Interviewer: How does a small helical protein hold on to a surface that mixes exposed loop backbone, greasy side chains and acidic groups? That is the problem posed by this site on a bacterial mRNA interferase.

The target sequence is: MKSYIPKQGDFVVATFDPQTGHEQAGRRPALVISKQDFNQATGLAMICPVTNTNRHFSFHVTIPENDNLTGFIMVEQIKSLDIKARKVRHIGSADNEVLAEVLAILDACIY

The starting binder, 84 residues long, is: DEADRREAELVLALSSNVRRRVAEHLARAKTDPELRRRLARVTPGDVEEFGSAYRDVKAAVAAGDLPASTRAFKRVLRAGRKIL

A model of the two together, with the target as the first chain:
């Protein structure tokens, strides 16, 4: 059986390291932003973490309640993760409108 | 507070960047037949909604109303996506 290769728009669970300050390591949900062929070639996935805490921040995107995953996608927290080292596991797929909103925020930040 | 003001000003800066790109896109369509064809499904109403959303960001930021600025920002992004 082939191992899972994340694709853009997948929701995953991954292991996050503690960061400087007071953040904890743990299994956390995230949205995959990078394309599957990039992820396969590099062994990396660019992701936006999901939080259950509504901070009302302008760059957070609400996940619709009709999914099995709830929370808020933190677009400003985008980062790159090693797929194998972080034990990235598929847990669902984002609505096309959710993905489009996330990408529009990133686009506004980049261009 | 100060953090809210900074966030609102960032929202305005990003909205202004989207507005610049929309304006360039619309201007370029006057001389680029391929882009004009792609933009054929963009209506005058779509352009007006974008302009209205951008003006609402400016007004909300000037008023120090972060929730209003966030709502208008999301409208800028949605309307800009139709044009860009």
């Amino acid at each position: 059986m082939k191992s899972y290769i994340p694709k853009q728009g997948d929701f995953v669970v991954a292991t996050f390291d503690p960061q400087t300050g007071h953040e904890q390591a743990g299994r956390r949900p995230a949205l995959v932003i990078s394309k599957q062929d990039f992820n396969q070639a590099t062994g990396l996935a660019m992701i936006c973490p999901v939080t259950n805490t509504n901070r009302h921040f302008s760059f957070h995107v609400t996940i619709p309640e009709n999914d099995n995953l709830t929370g808020f996608i933190m677009v400003e927290q985008i980062k790159s993760l090693d797929i194998k080292a972080r034990k990235v596991r598929h847990i669902g797929s984002a609505d096309n409108e959710v993905l489009a909103e996330v990408l529009a925020i990133l686009d506004a930040c980049i261009y | 507070d100060e953090a809210d003001r900074r966030e609102a000003e960032l929202v305005l800066a990003l909205s202004s960047n989207v507005r610049r790109r929309v304006a360039e896109h619309l201007a370029r369509a006057k001389t680029d037949p391929e882009l004009r064809r792609r933009l054929a499904r963009v209506t005058p109403g779509d352009v007006e909604e974008f302009g209205s959303a951008y003006r609402d960001v400016k007004a909300a930021v000037a008023a120090g109303d972060l929730p209003a600025s966030t709502r208008a920002f999301k409208r800028v992004l949605r309307a800009g996506r139709k044009i860009l």

Designer: Each part calls for different chemistry. The target offers a loop around S58 and F59, and a helix on which A104, I105 and A108 lie among the acidic E97, E101 and D107. The binder meets them with its first and fourth helices. All structures and effects on binding here are a model's predictions, not measurements.

Interviewer: Each design is compared with the best so far, the reference, beginning with the starting binder. Is N17V predicted to weaken or strengthen the grip?

Designer: To weaken it greatly. N17, on the first helix, hydrogen-bonds to the backbone of target A108 and Y111. Valine's side chain cannot make such bonds, which probably explains why the model no longer places the binder with confidence.

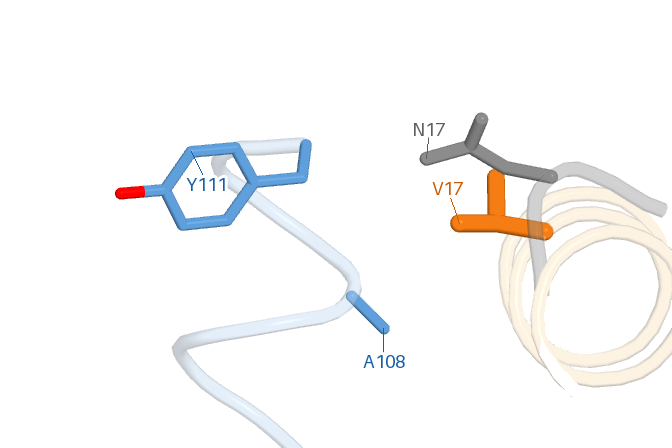
N17V beside target A108 and Y111, with the old side chain gray, the new one orange and target residues blue. In every panel, a dashed line is a polar contact in that particular model; some don't hold up in repeat predictions, and the text doesn't count them.

Interviewer: Should we expect P44D to hurt or help binding?

Designer: Neither. Position 44 is on the third helix, where neither proline nor aspartate keeps contact with the target. The reference stays.

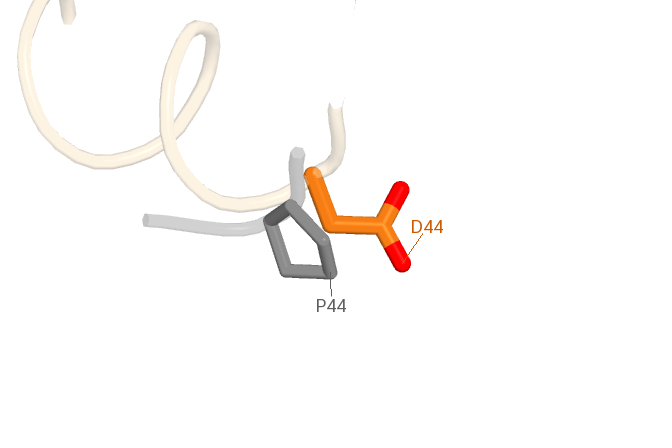
P44D, with no target residue close enough to draw.

Interviewer: Does the R21Q design bind more tightly in the prediction?

Designer: No, far less tightly. R21, on the first helix, forms a salt bridge with target D107 and rests against Y111. Glutamine is shorter and uncharged, so it cannot replace that ion pair, and no reliable pose emerges.

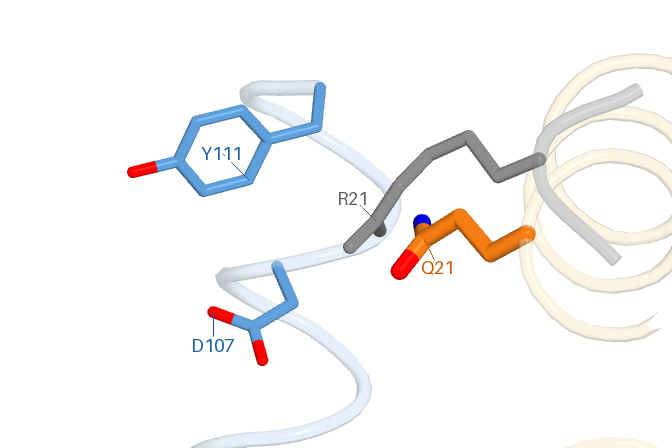
R21Q with target D107 and Y111.

Interviewer: What does R20K + L77F do to the modelled grip?

Designer: It weakens it sharply, leaving the binding pose uncertain. R20 only grazes target Y111, while L77, on the fourth helix, sits against target A104 and I105. I suspect the rigid phenyl ring fits that spot poorly, but the two mutations can't be separated.

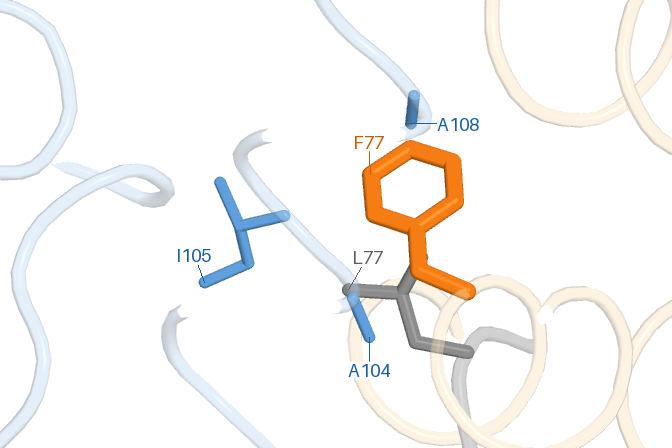
L77F with target A104, I105 and A108.

Interviewer: Does H25L + K74R hurt or help predicted binding?

Designer: It helps, and this design becomes the reference. K74, on the fourth helix, bonds to the backbone of target H60 and pairs with E101. Arginine keeps both and, with its broader set of hydrogen-bond donors, reaches the backbone of target S58 too. Binder R78 gains a salt bridge to target E101, while binder V18 loses touch with target A108. Position 25 has no steady contact before or after, though either mutation could contribute.

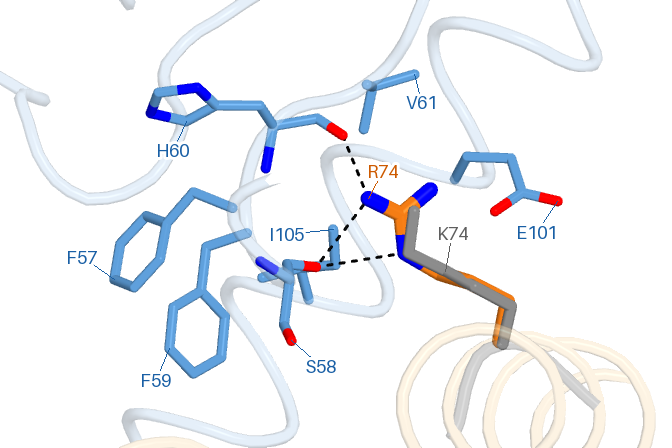
K74R among target S58, H60, E101 and their neighbours.

Interviewer: Is L14Q + L66F expected to bind more tightly than this new reference?

Designer: No, much less tightly, and the model can't settle on a pose. L14, on the first helix, lies against target F59, A108 and C109, a largely nonpolar patch where glutamine's amide would be poorly satisfied. That is a plausible cause, although L66, which just brushes target S58, changes too.

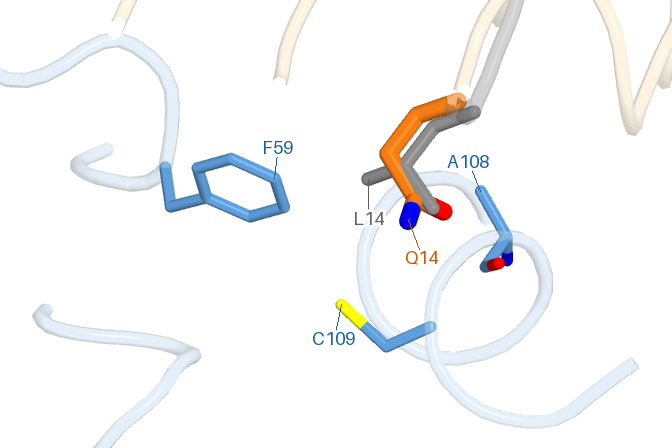
L14Q facing target F59, A108 and C109.

Interviewer: Does R19F weaken or strengthen the computed grip?

Designer: Neither, it is essentially unchanged, so the mutation isn't kept. Position 19 is on the first helix, but neither the arginine nor the aromatic ring engages the target.

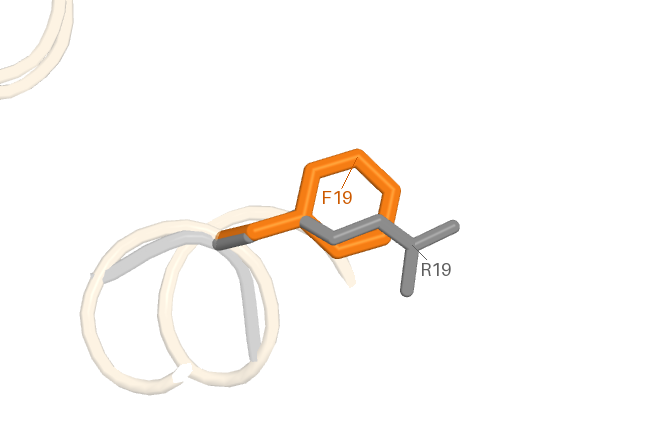
R19F, with no target residue within drawing range.

Interviewer: Would S16D hurt or help, according to the model?

Designer: It hurts. Neither serine nor aspartate at this first-helix position has a lasting target contact, so the contacts don't explain it. Aspartate is a poor helix former and adds negative charge facing an acidic partner, but both explanations are guesses.

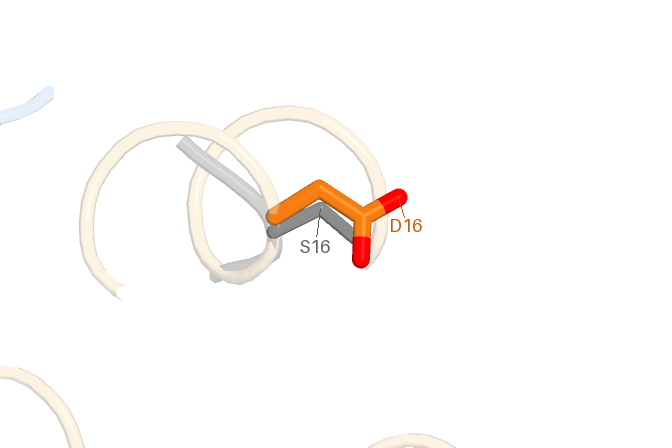
S16D, with no target residue near enough to show.

Interviewer: Is tighter binding predicted for R74I?

Designer: No, far looser binding. Isoleucine can supply neither R74's hydrogen bonds to the backbone of target S58 and H60 nor its salt bridge to E101, and confidence in the pose is lost. The position appears to need a long, positively charged donor.

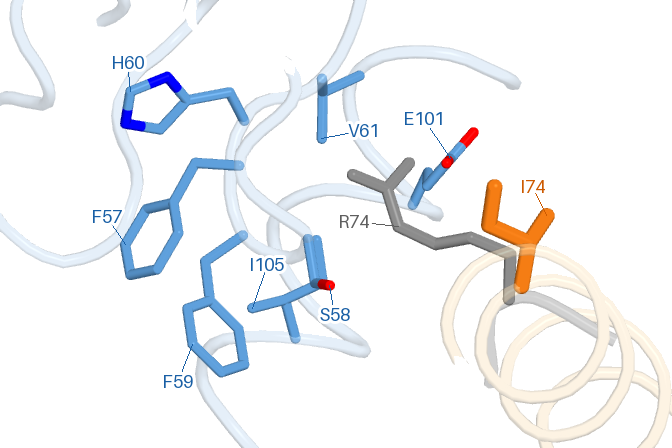
R74I with target S58, H60, E101 and nearby residues.

Interviewer: Is L25R likely to weaken or strengthen the grip?

Designer: The prediction says it strengthens it, and this becomes the reference. Neither leucine nor arginine at this first-helix position steadily touches the target, so no contact accounts for the gain. Extra positive charge may suit the acidic target at a distance.

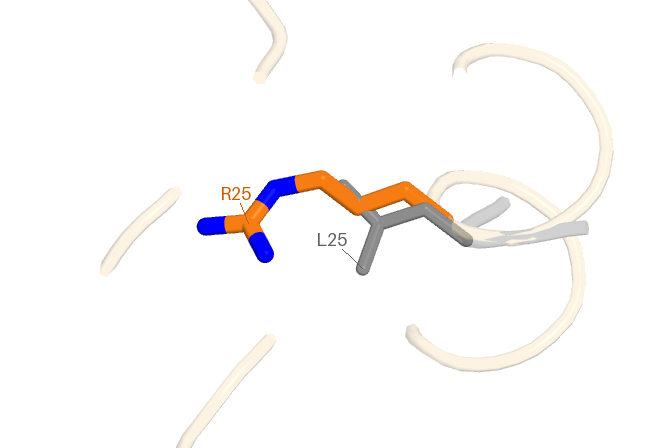
L25R, with no target residue close enough to appear.

Interviewer: Does E7F + L14M hurt or help the modelled binding?

Designer: It hurts badly, with no dependable pose. E7, early in the first helix, lies against target F57 and S58 and hydrogen-bonds to both the side chain and backbone of S58. Phenylalanine cannot make those bonds. Methionine stays nonpolar, but reshapes the spot where L14 meets target F59 and C109. Either could be responsible.

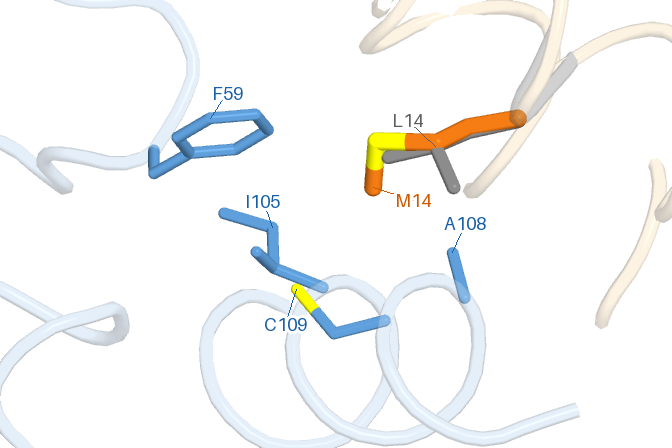
L14M with target F59, I105, A108 and C109.

Interviewer: Would A13R + R74K be predicted to bind more tightly?

Designer: No, about as tightly, and the reference stays. Position 13, on the first helix, has no steady contact either way. Lysine at 74 keeps the bond to target H60's backbone but drops those to S58 and E101. So lysine seems workable, at least alongside A13R, which cautions against crediting the earlier gain to K74R alone.

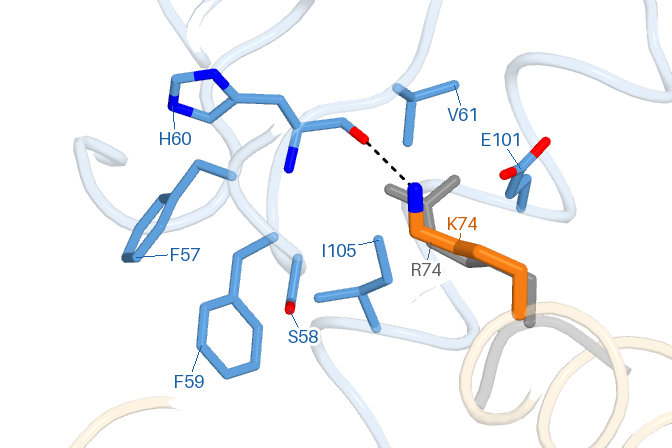
R74K with target S58, H60, E101 and surrounding residues.

Interviewer: Which way does L10P move the predicted grip?

Designer: It weakens it severely. L10 rests on target F59, and proline still does, so the contacts alone don't explain the drop. Proline lacks the backbone NH that a helix needs, and it probably distorts the first helix.

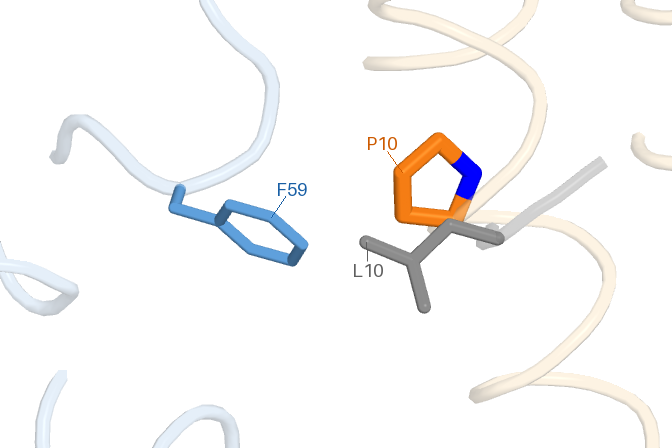
L10P against target F59.

Interviewer: Is N17V + L66Y expected to hurt or help?

Designer: To hurt a great deal, with no trustworthy placement of the binder. Valine removes N17's hydrogen bond to the backbone of target Y111, while tyrosine replaces a leucine that only skims target S58. N17V was already very damaging alone, so this says little about L66Y.

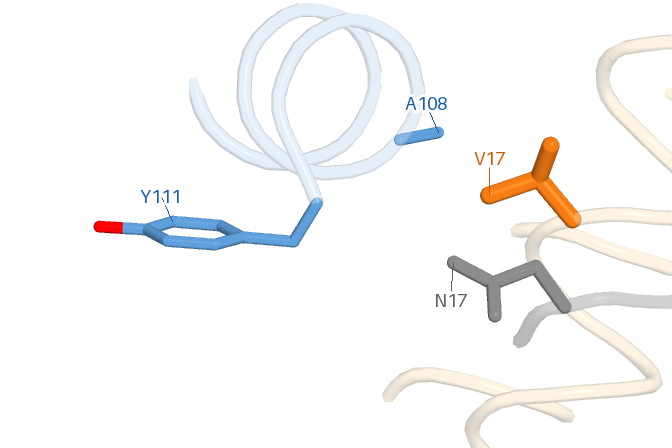
N17V next to target A108 and Y111.

Interviewer: Does the model have E7V + L77W binding more tightly?

Designer: No, much less tightly, and the pose is in doubt. Valine gives up E7's hydrogen bonds to target S58. Tryptophan brings a large ring system to where L77 meets target A104 and I105, and may crowd that helix. The blame can't be divided between them.

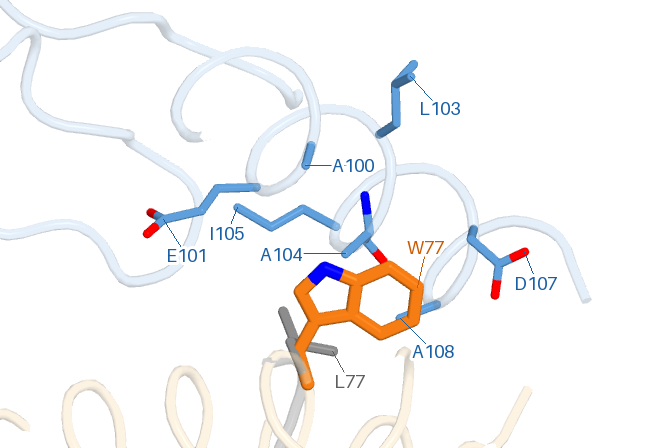
L77W, laid onto the earlier design's pose, with target A104, I105, A108 and neighbouring residues.

Interviewer: Does R74E + L77V weaken or strengthen the expected grip?

Designer: It weakens it drastically, and no convincing pose remains. Glutamate at 74 would face target E101 with a like charge and could not donate hydrogen bonds to the backbone of S58 and H60. Valine also has less reach toward target A104 and I105. Given R74I, the charge reversal may be enough by itself.

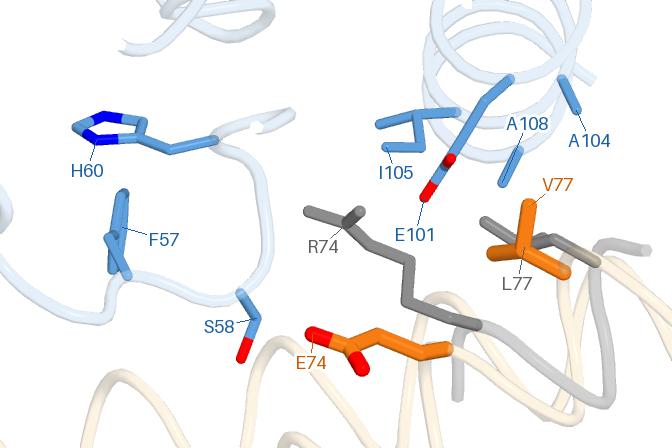
R74E + L77V with target S58, H60, E101, A104 and I105 among the residues shown.

Interviewer: In the prediction, does F73W hurt or help?

Designer: It helps, and becomes the reference. F73, on the fourth helix, packs against target F59. Tryptophan keeps that contact, extends to target I105 and A108, and hydrogen-bonds to the backbone of S58. Indole offers both a wider nonpolar face and an NH donor, which seems to suit this junction of loop and helix.

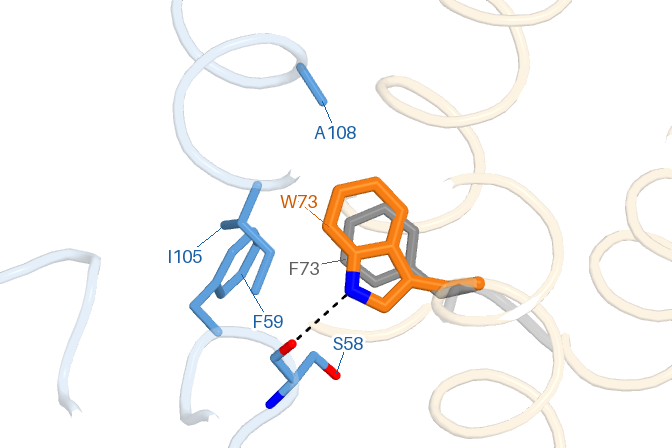
F73W with target S58, F59, I105 and A108.

Interviewer: Is the L66H + R81S design computed to bind more tightly?

Designer: No, about as tightly, so it isn't kept. Both positions are on the fourth helix. Histidine loses L66's glancing contact with target S58, while binder W73 now packs against that serine. S81 gives up the arginine's salt bridge to target E97 and its contact with A100, and merely brushes A104. That salt bridge looks dispensable, at least in this combination.

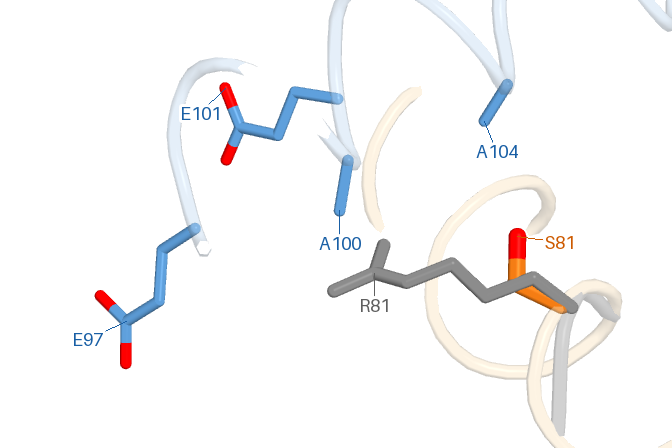
R81S with target E97, A100, E101 and A104.

Interviewer: Is E7P predicted to weaken or strengthen the grip?

Designer: To weaken it greatly. Proline loses E7's hydrogen bonds to target S58 and its packing on F57 and S58, and binder W73 slips off target I105. The lost bonds are a likely cause, though proline may also disturb the helix.

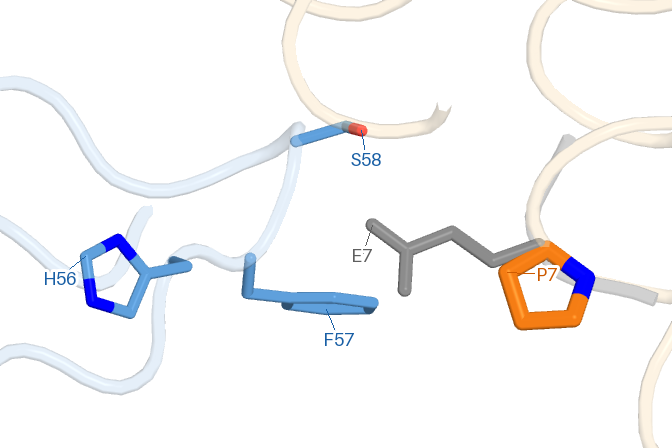
E7P beside target H56, F57 and S58.

Interviewer: Which design comes out best overall?

Designer: The one carrying H25R + F73W + K74R relative to the start, with position 25 reached by way of leucine. It is predicted to bind far better than the starting binder, and its interface is modelled with confidence.

Its sequence is: DEADRREAELVLALSSNVRRRVAERLARAKTDPELRRRLARVTPGDVEEFGSAYRDVKAAVAAGDLPASTRAWRRVLRAGRKIL

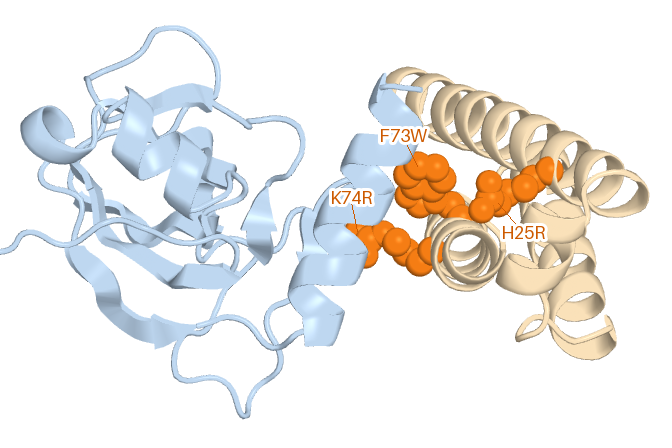
The final complex, with the target pale blue, the binder pale orange and side chains that differ from the start as orange spheres.

Interviewer: What does this target want from a binder?

Designer: The predictions favor a nonpolar centre held in place by hydrogen bonds and positive charges. In the centre, binder L10, L14 and W73 cover target F59, and L77 lies on target A104 and I105. Tryptophan is preferred to phenylalanine at 73, apparently because it bridges the target's loop and helix. Leucine is the safest choice at 14 and 77, although those positions only ever change alongside others.

Around that centre, binder E7 and T70 bond to target S58, and binder N17 to the backbone of target Y111. Binder R21 pairs with target D107. Position 74 favors arginine or lysine, with arginine reaching both the target's loop backbone and E101, which binder R78 also engages. R81 seems more negotiable, and arginine at 25 is favored for reasons the contacts don't reveal.

The predictions argue against proline at 7 or 10, aspartate at 16, and removing the hydrogen-bonding or charged groups at 7, 17, 21 and 74.